Engineer: The surface this 63-residue minibinder covers on hydrogenase maturation factor HypA, from Chloroflexota, takes in a helix face, the C-terminal strands and several loops.

The target is: MSLGRIFSTWYNGAMHELAITQHLLDLTLAHARAAQARKVTHLYLVIGQLSSIVDDSVQFYWEQIARGTLAADAQLHFRRVPAWLQCQGCGAETPLDAQADFRCPVCKSPAVQVVGGDEFRLESIEVE

The starting binder is: RIRIYPDPEYTVTVRNEIEIIDSDGDYLIIRIRPIIGDLEYDVELLVYVDDDGELRIEELSEQ

A model of the two together, with the target as the first chain:
Amino acid sequence: MSLGRIFSTWYNGAMHELAITQHLLDLTLAHARAAQARKVTHLYLVIGQLSSIVDDSVQFYWEQIARGTLAADAQLHFRRVPAWLQCQGCGAETPLDAQADFRCPVCKSPAVQVVGGDEFRLESIEVE
Amino acid sequence: RIRIYPDPEYTVTVRNEIEIIDSDGDYLIIRIRPIIGDLEYDVELLVYVDDDGELRIEELSEQ
Repeated sequence: MSLGRIFSTWYNGAMHELAITQHLLDLTLAHARAAQARKVTHLYLVIGQLSSIVDDSVQFYWEQIARGTLAADAQLHFRRVPAWLQCQGCGAETPLDAQADFRCPVCKSPAVQVVGGDEFRLESIEVE
Repeated sequence: RIRIYPDPEYTVTVRNEIEIIDSDGDYLIIRIRPIIGDLEYDVELLVYVDDDGELRIEELSEQ
């Protein structure tokens, strides 16, 4: 296995989670400063089931990049939201995590599509 | 203490599309293309139910 392949794999995984966390911090600080806040104390985050983002990774990068900012000591709160399957034949919507075989439970059609569950969103912050 | 709710259109990631690119009845492979800031990423996920009956979602990495 070439060193270049291993290096690229590590960078790609780390880059998108760091990029999400950096964007989250930028958005948090923009809102806090617009409100003339002195300190950000809490972030409330909504993470879709299919976002591919791990809570612990966001927490890890936050601790590194938020240092020295208004949000350095903020507590992060994570809420997971499900994805859904929508049947293209009959329109039934069912939670992805209620599936055993990824077919429509009503009409048994394999023609399904995925709806929702792919977002990472800043729901609110608390400031002082 | 003050709680601030960003504009409802305010997201950390913006999705271009979710696409099922393979399925077998026993699993799904889903492609998502999140936008983070100005950059678009291409992520493939394997979705299946494990031996304990729990839904598993795993990011597929290139080899």

Analyst: All structures and binding changes here are computed, not measured in a lab. Each round makes replacements in the baseline, the best binder so far.

Engineer: Is p.Ile36Ala/p.Glu59Lys a stronger binder than the start, or a weaker one?

Analyst: Much stronger, as predicted, and it becomes the baseline. Binder Ile36 rests against target Ala19 and Ile20, while the smaller alanine only grazes that helix. Lys59 settles against target Thr9, and binder Val14 gains a backbone hydrogen bond to target Phe120. Less bulk may let the binder seat better, but neither replacement is tested alone.

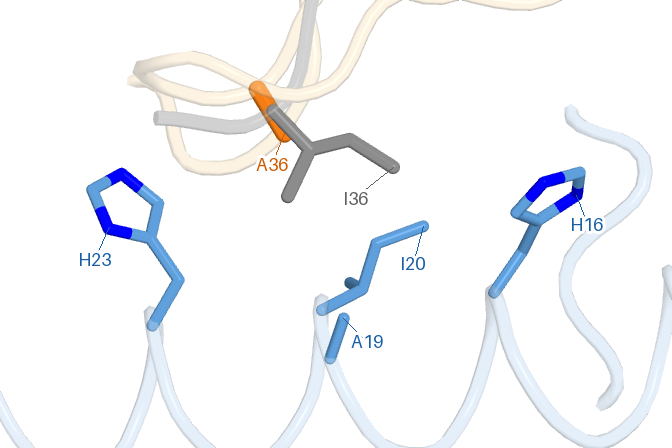
Position 36, p.Ile36Ala, near target His16, Ala19, Ile20 and His23, with the old side chain gray, the new orange and target residues blue. Only one of the repeated predictions is pictured each time, with dashes for its possible hydrogen bonds; a bond that most other predictions lack is treated as absent in the text.

Engineer: Is binding diminished with p.Ile2Val/p.Val12Ile/p.Glu62Asp?

Analyst: Yes, predicted binding drops. Binder Glu62 lies against target Asn12, Gly13 and His16 and hydrogen-bonds to the histidine. Aspartate keeps the charge but appears too short to hold these contacts. Val2 also loses side-chain contact with target Val127, although Ile12 gains some around target Phe120.

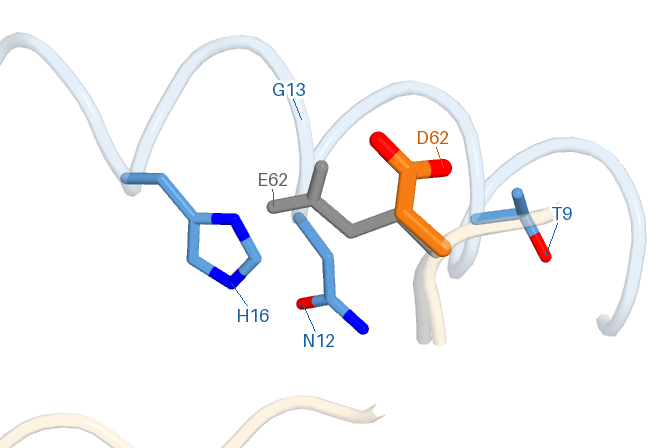
Replacement p.Glu62Asp beside target Asn12, Gly13 and His16.

Engineer: What's the verdict on p.Val43Asn/p.Leu45Ile/p.Glu62Tyr?

Analyst: Unfavorable: weaker modelled binding. Tyr62 meets target Thr9 but gives up the hydrogen bonds to target Asn12 and His16, a plausible cost. Asn43 loosens valine's contact with target Ser52, while Ile45 still reaches target Leu50.

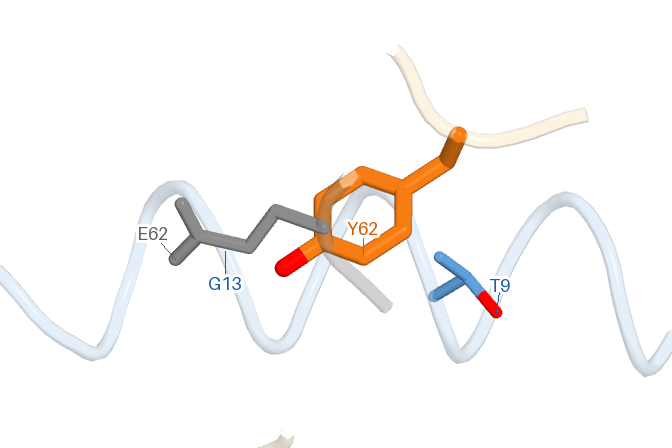
Replacement p.Glu62Tyr near target Thr9 and Gly13, with the old binder overlaid on the new pose.

Engineer: Stronger or weaker with p.Ile4Ser/p.Thr13Asn/p.Leu28Tyr?

Analyst: Weaker, by prediction. Tyr28 adds contacts with target Leu85, Leu96, Gln99 and Val112. However, Ser4 and Asn13 lose nonpolar contacts and their backbone hydrogen bonds to target Ile125 and Phe120, respectively. Losing that strand pairing probably outweighs the tyrosine's gains.

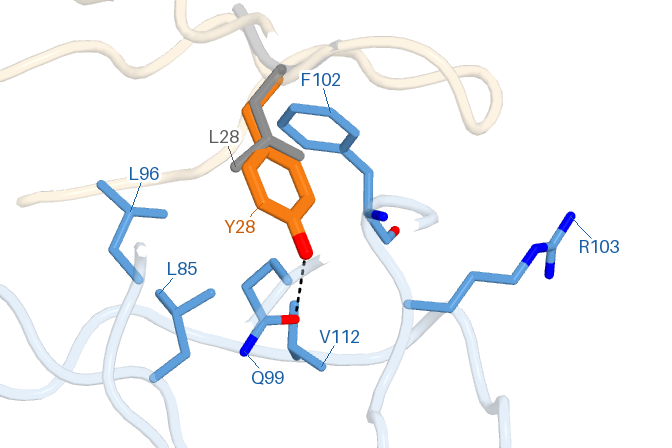
Replacement p.Leu28Tyr among target Leu85, Leu96, Gln99, Phe102 and Val112.

Engineer: Does p.Pro8Asn/p.Tyr48Phe diminish binding?

Analyst: Yes, computed binding falls. Binder position 8 has no lasting contact either way, and either ring at 48 only brushes target Phe102, so local contacts don't explain it. Elsewhere, binder Val14 loses its hold on target Phe120.

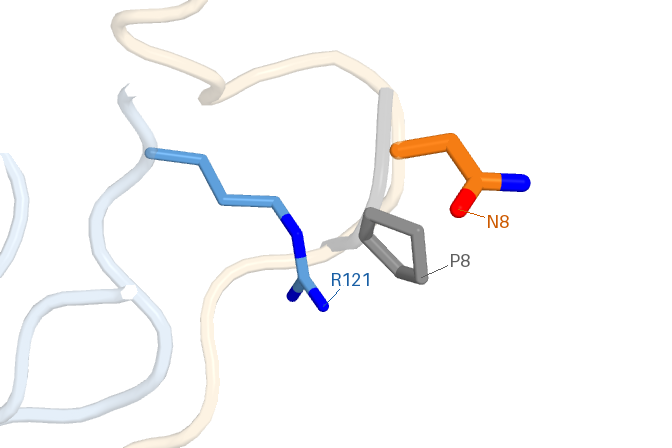
Replacement p.Pro8Asn with target Arg121.

Engineer: And the verdict on p.Ile57Val/p.Glu62Ser?

Analyst: Very unfavorable: predicted binding is far weaker. Ser62 loses all of glutamate's contacts with the target, and Val57 draws back from target Gln49 and Leu50. Both shorter side chains seem to lack the necessary reach.

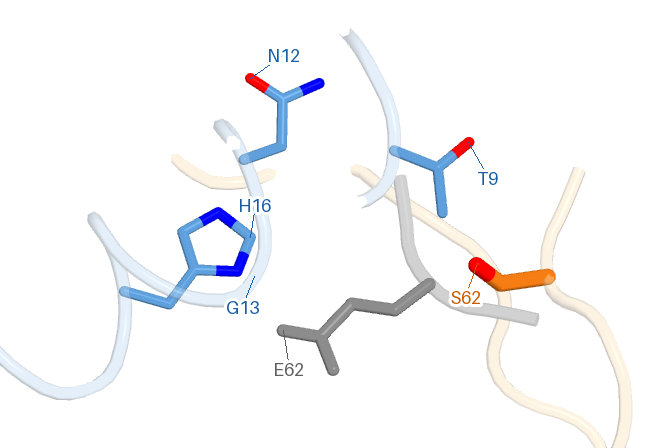
Replacement p.Glu62Ser with target Asn12, Gly13 and His16.

Engineer: Which describes p.Thr11Ser/p.Thr13Val/p.Gln63Asn, stronger or weaker?

Analyst: Stronger in the prediction, so all three enter the baseline. Val13 swaps threonine's hydroxyl for a methyl, keeps its backbone bond to target Phe120, and trades contact with target His23 for Arg121. A nonpolar side chain may better suit target Leu24 and Phe120, though its effect isn't isolated. Ser11 retains the backbone bond to target Leu122, and Asn63 stays peripheral.

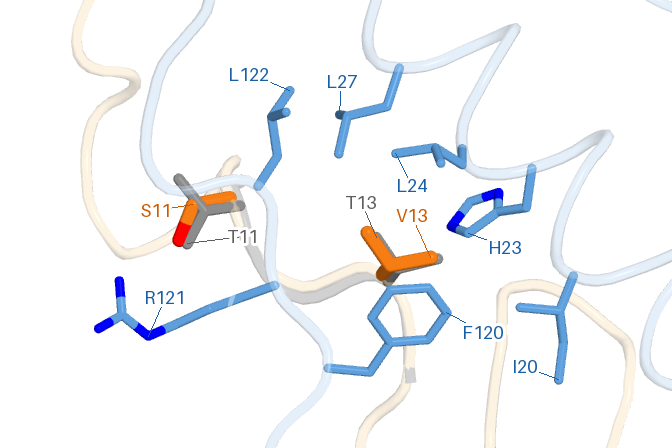
Replacements p.Thr13Val/p.Thr11Ser beside target Leu24, Phe120, Arg121 and Leu122.

Engineer: Is binding reduced by p.Tyr5Gly/p.Gly25Leu/p.Tyr41Phe?

Analyst: Yes, it is expected to weaken. Gly5 removes the ring lying on target Ser124 and may loosen the binder's loop. Leu25 picks up target Arg103, and Phe41 keeps tyrosine's contacts with target His16 and Ile20.

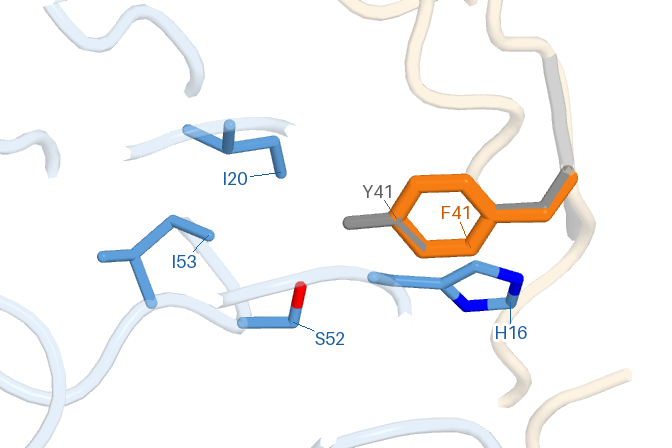
Replacement p.Tyr41Phe near target His16, Ile20, Ser52 and Ile53.

Engineer: How is p.Arg1Lys/p.Ile20His/p.Tyr27Phe judged?

Analyst: Indifferent: no real predicted change, and the baseline stays. Binder positions 1 and 27 remain marginal. His20 loses isoleucine's contacts with target Val112, Gln113 and Val114, perhaps offset as binder Ile21 reaches target Gln113 and binder Asp24 bonds to target Arg103.

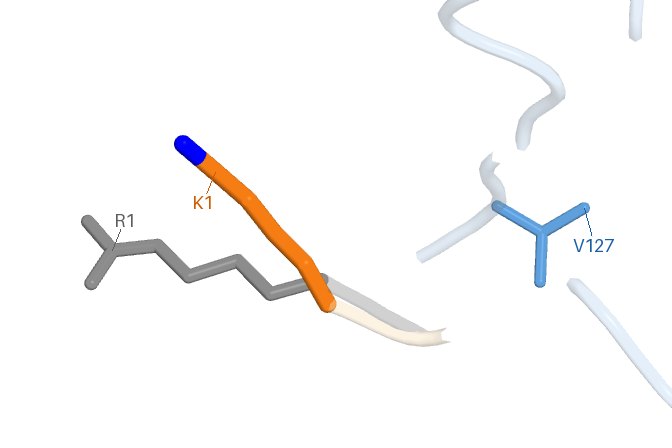
Replacement p.Arg1Lys near target Val127.

Engineer: Does p.Ile18Tyr/p.Val43Lys/p.Ser61Gln bind more strongly or more weakly?

Analyst: Far more weakly, as modelled. Tyr18 adds hydrogen bonds to the backbone of target Gly117 and Asp118, but binder Asn16 loses that aspartate and binder Val14 loses side-chain contact with target Phe120. The ring may displace its neighbors. Lys43 also brings a charge against target Ser52, and Gln61 makes no stable contact, so the cause is unresolved.

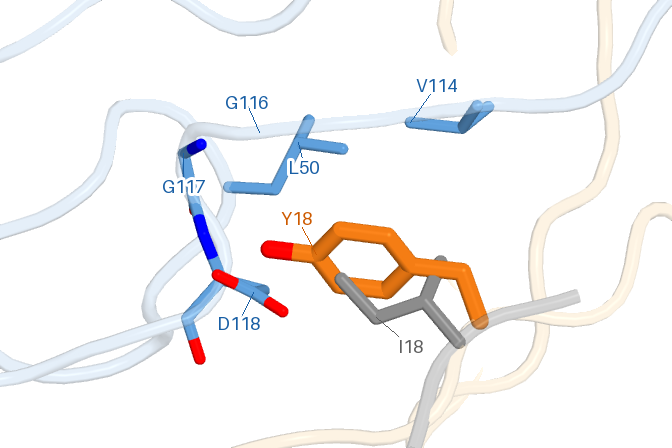
Replacement p.Ile18Tyr among target Leu50, Val114, Gly117 and Asp118.

Engineer: Does binding decline with p.Arg3Asp/p.Val14Arg/p.Tyr41Phe?

Analyst: Yes, in the prediction. Binder Arg3 lies across target Tyr44, Ser124 and Glu126, whereas aspartate puts a like charge near that glutamate, probably repelling it. Arg14 loses valine's nonpolar contacts with target Ile20 and Phe120, along with the backbone bond. Phe41 keeps its partners.

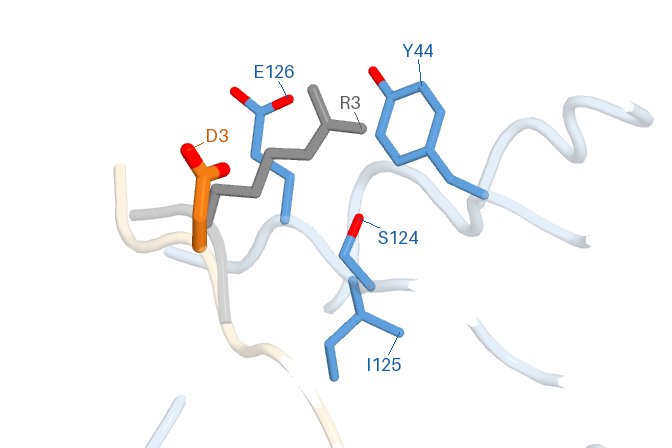
Replacement p.Arg3Asp beside target Tyr44, Ser124 and Glu126.

Engineer: What's the call on p.Tyr10His/p.Tyr27Arg/p.Leu60Met?

Analyst: Neutral: computed binding is about equal, and none is carried forward. Binder position 10 bonds to target His31 through its backbone, which histidine can do as well as tyrosine. Positions 27 and 60 only skim the target before and after.

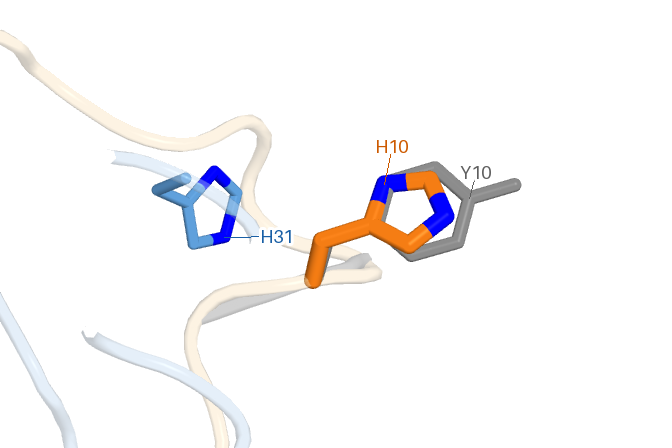
Replacement p.Tyr10His next to target His31.

Engineer: Is p.Asn16Gln/p.Leu28Ile/p.Leu39Trp stronger or weaker than the baseline?

Analyst: It is predicted to be weaker. Gln16 and Ile28 preserve contacts with target Asp118 and Phe102, respectively. Binder Leu39 sits against target His16 and Ile20; tryptophan keeps the histidine but leaves the isoleucine for target Met15 and Ala19. Its larger ring may fit this helix face less well.

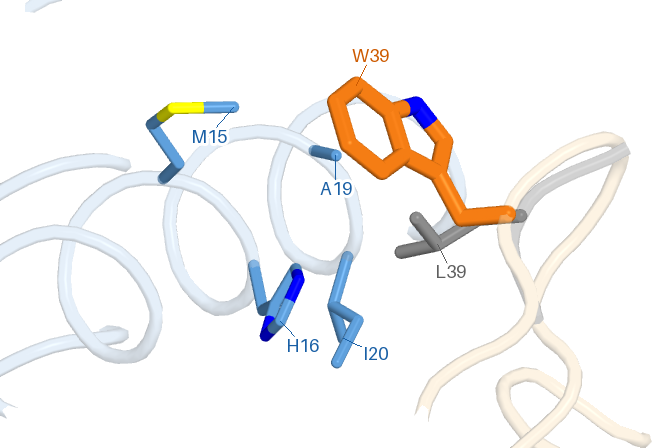
Replacement p.Leu39Trp by target Met15, His16, Ala19 and Ile20.

Engineer: Is binding diminished in p.Val12Phe/p.Ile20Leu/p.Leu60Asn?

Analyst: Yes, modelled binding falls sharply. Leu20 keeps target Val112 but loses Gln113 and Val114, Phe12 leans on target Arg121, and Asn60 loses a faint contact. Histidine at 20 shed more contacts in a neutral round, so that position hardly explains the drop. Distant losses at target Leu96, Ala100 and Thr9 may contribute.

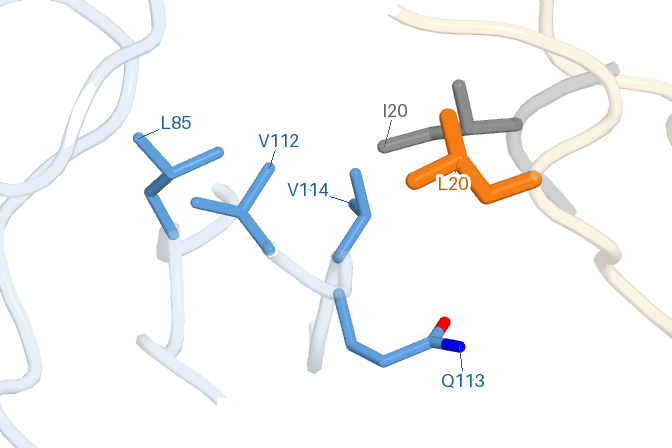
Replacement p.Ile20Leu near target Val112, Gln113 and Val114.

Engineer: What's the verdict on p.Arg3Glu/p.Ile4Pro?

Analyst: Unfavorable: weaker expected binding. Proline has no backbone NH to donate, and position 4 loses its hydrogen bonding to target Ile125. Binder Ile2 now pairs there instead of with target Val127, suggesting a slipped strand. Glu3 also abandons target Tyr44 and Glu126.

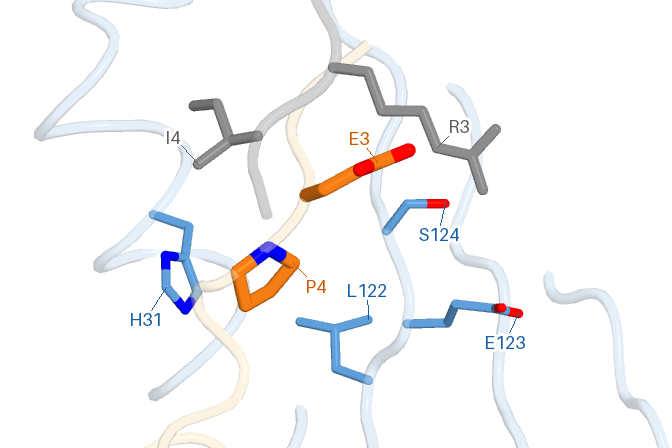
Replacements p.Ile4Pro/p.Arg3Glu near target His31, Leu122, Glu123 and Ser124, with the old binder overlaid on the new pose.

Engineer: Stronger or weaker for p.Leu28Ile/p.Leu39Arg/p.Ser61Asn?

Analyst: Much weaker, by prediction. Arg39 meets target Ala19 in place of His16 and Ile20, and binder Tyr41 also loses target Ile20. A charge probably suits that nonpolar spot poorly. Ile28 still meets target Phe102, while Asn61 loses only glancing contacts.

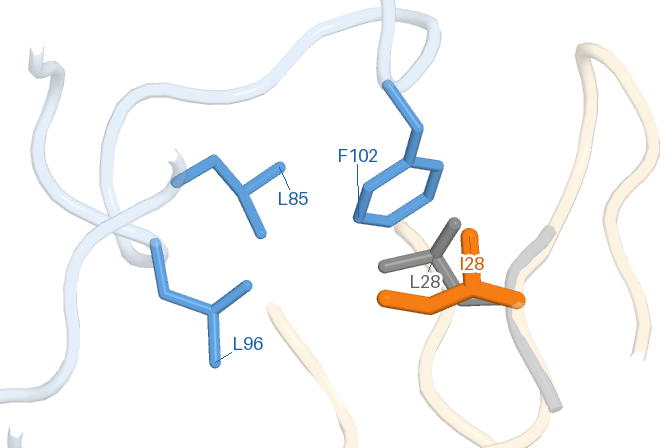
Replacement p.Leu28Ile with target Leu85, Leu96 and Phe102.

Engineer: Does p.Tyr5Gly/p.Leu55Val reduce binding?

Analyst: Yes, computed binding is lower. Gly5 again gives up close contact with target Ser124, and the shorter Val55 keeps target Asp97 but no longer reaches Leu96. Either loss of covered surface could matter.

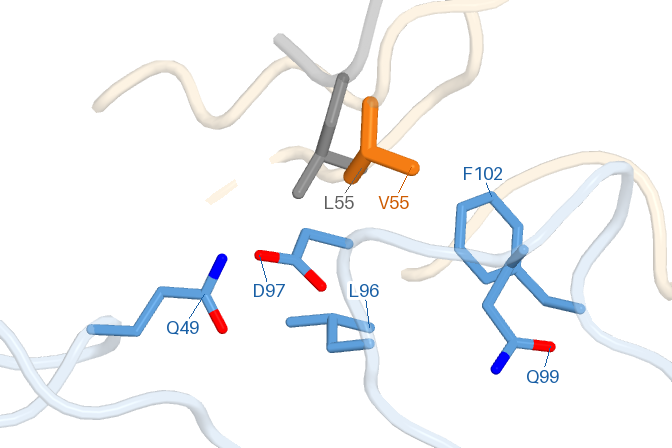
Replacement p.Leu55Val beside target Leu96, Asp97 and Phe102.

Engineer: How does p.Arg15Ser/p.Tyr41Phe fare?

Analyst: Unfavorably, with weaker predicted binding. Direct contacts offer little explanation: binder Arg15 has no stable partner, serine adds little, and Phe41 retains target His16 and Ile20. Binder Leu39 loses both of those residues, so the effect may be indirect.

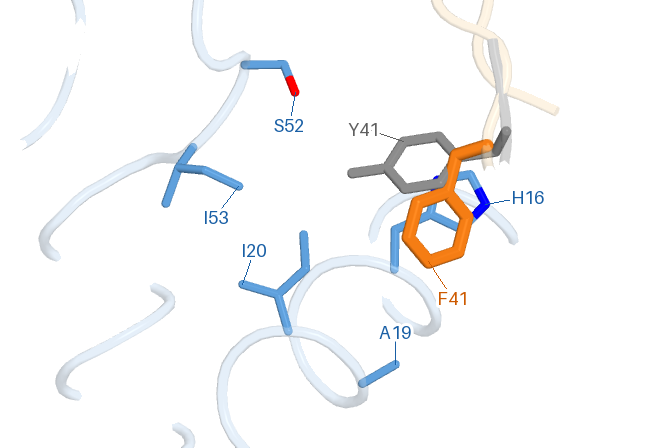
Replacement p.Tyr41Phe with target His16, Ala19 and Ile20.

Engineer: Is p.Arg3Tyr/p.Val13Ile/p.Asn16Arg a stronger binder or a weaker one?

Analyst: A weaker one, as modelled. Tyr3 hydrogen-bonds to target Glu126 but loses target Ser124 and the positive charge. Arg16 loses asparagine's bond to the backbone of target Asp118, despite their opposite charges. These losses may outweigh Ile13's added contact with target Leu122.

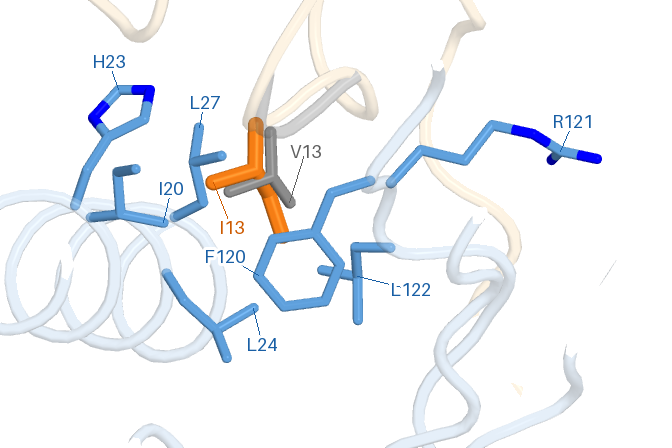
Replacement p.Val13Ile among target Leu24, Phe120, Arg121 and Leu122.

Engineer: Which design is best overall?

Analyst: The one carrying p.Thr11Ser/p.Thr13Val/p.Ile36Ala/p.Glu59Lys/p.Gln63Asn. It has a confidently modelled interface and is predicted to bind far better than the start.

Its sequence is: RIRIYPDPEYSVVVRNEIEIIDSDGDYLIIRIRPIAGDLEYDVELLVYVDDDGELRIEKLSEN

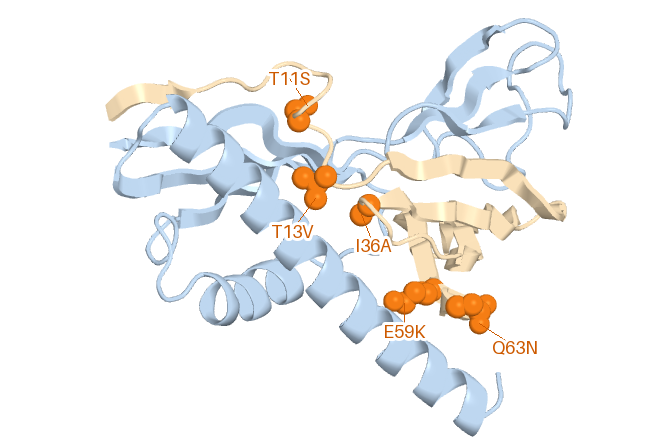
The whole final complex, target pale blue and binder pale orange, with side chains that differ from the start as orange spheres.

Engineer: So what does this target want from a binder?

Analyst: The predictions favor backbone pairing along the target's C-terminal strand, through binder Ile2, Ile4, Ser11, Val13 and Val14, with branched nonpolar side chains at 4, 13 and 14. They favor binder Arg3 beside target Ser124 and Glu126, binder Asn16 at target Asp118, and a full-length glutamate at 62 to reach target His16. On the helical surface, the preferred binder combination is Leu39 and Tyr41 with a small Ala36 and Lys59. Binder Leu28, Val47, Leu55 and Ile57 provide nonpolar cover around target Phe102, Leu96 and Gln49.

Because replacements come in groups, each preference is an inference. The predictions argue against acids at binder position 3, proline or serine at 4, glycine at 5, arginine at 14 or 39, and shorter side chains at 55, 57 or 62. They also caution against large rings whose new contacts come with the loss of existing backbone hydrogen bonds.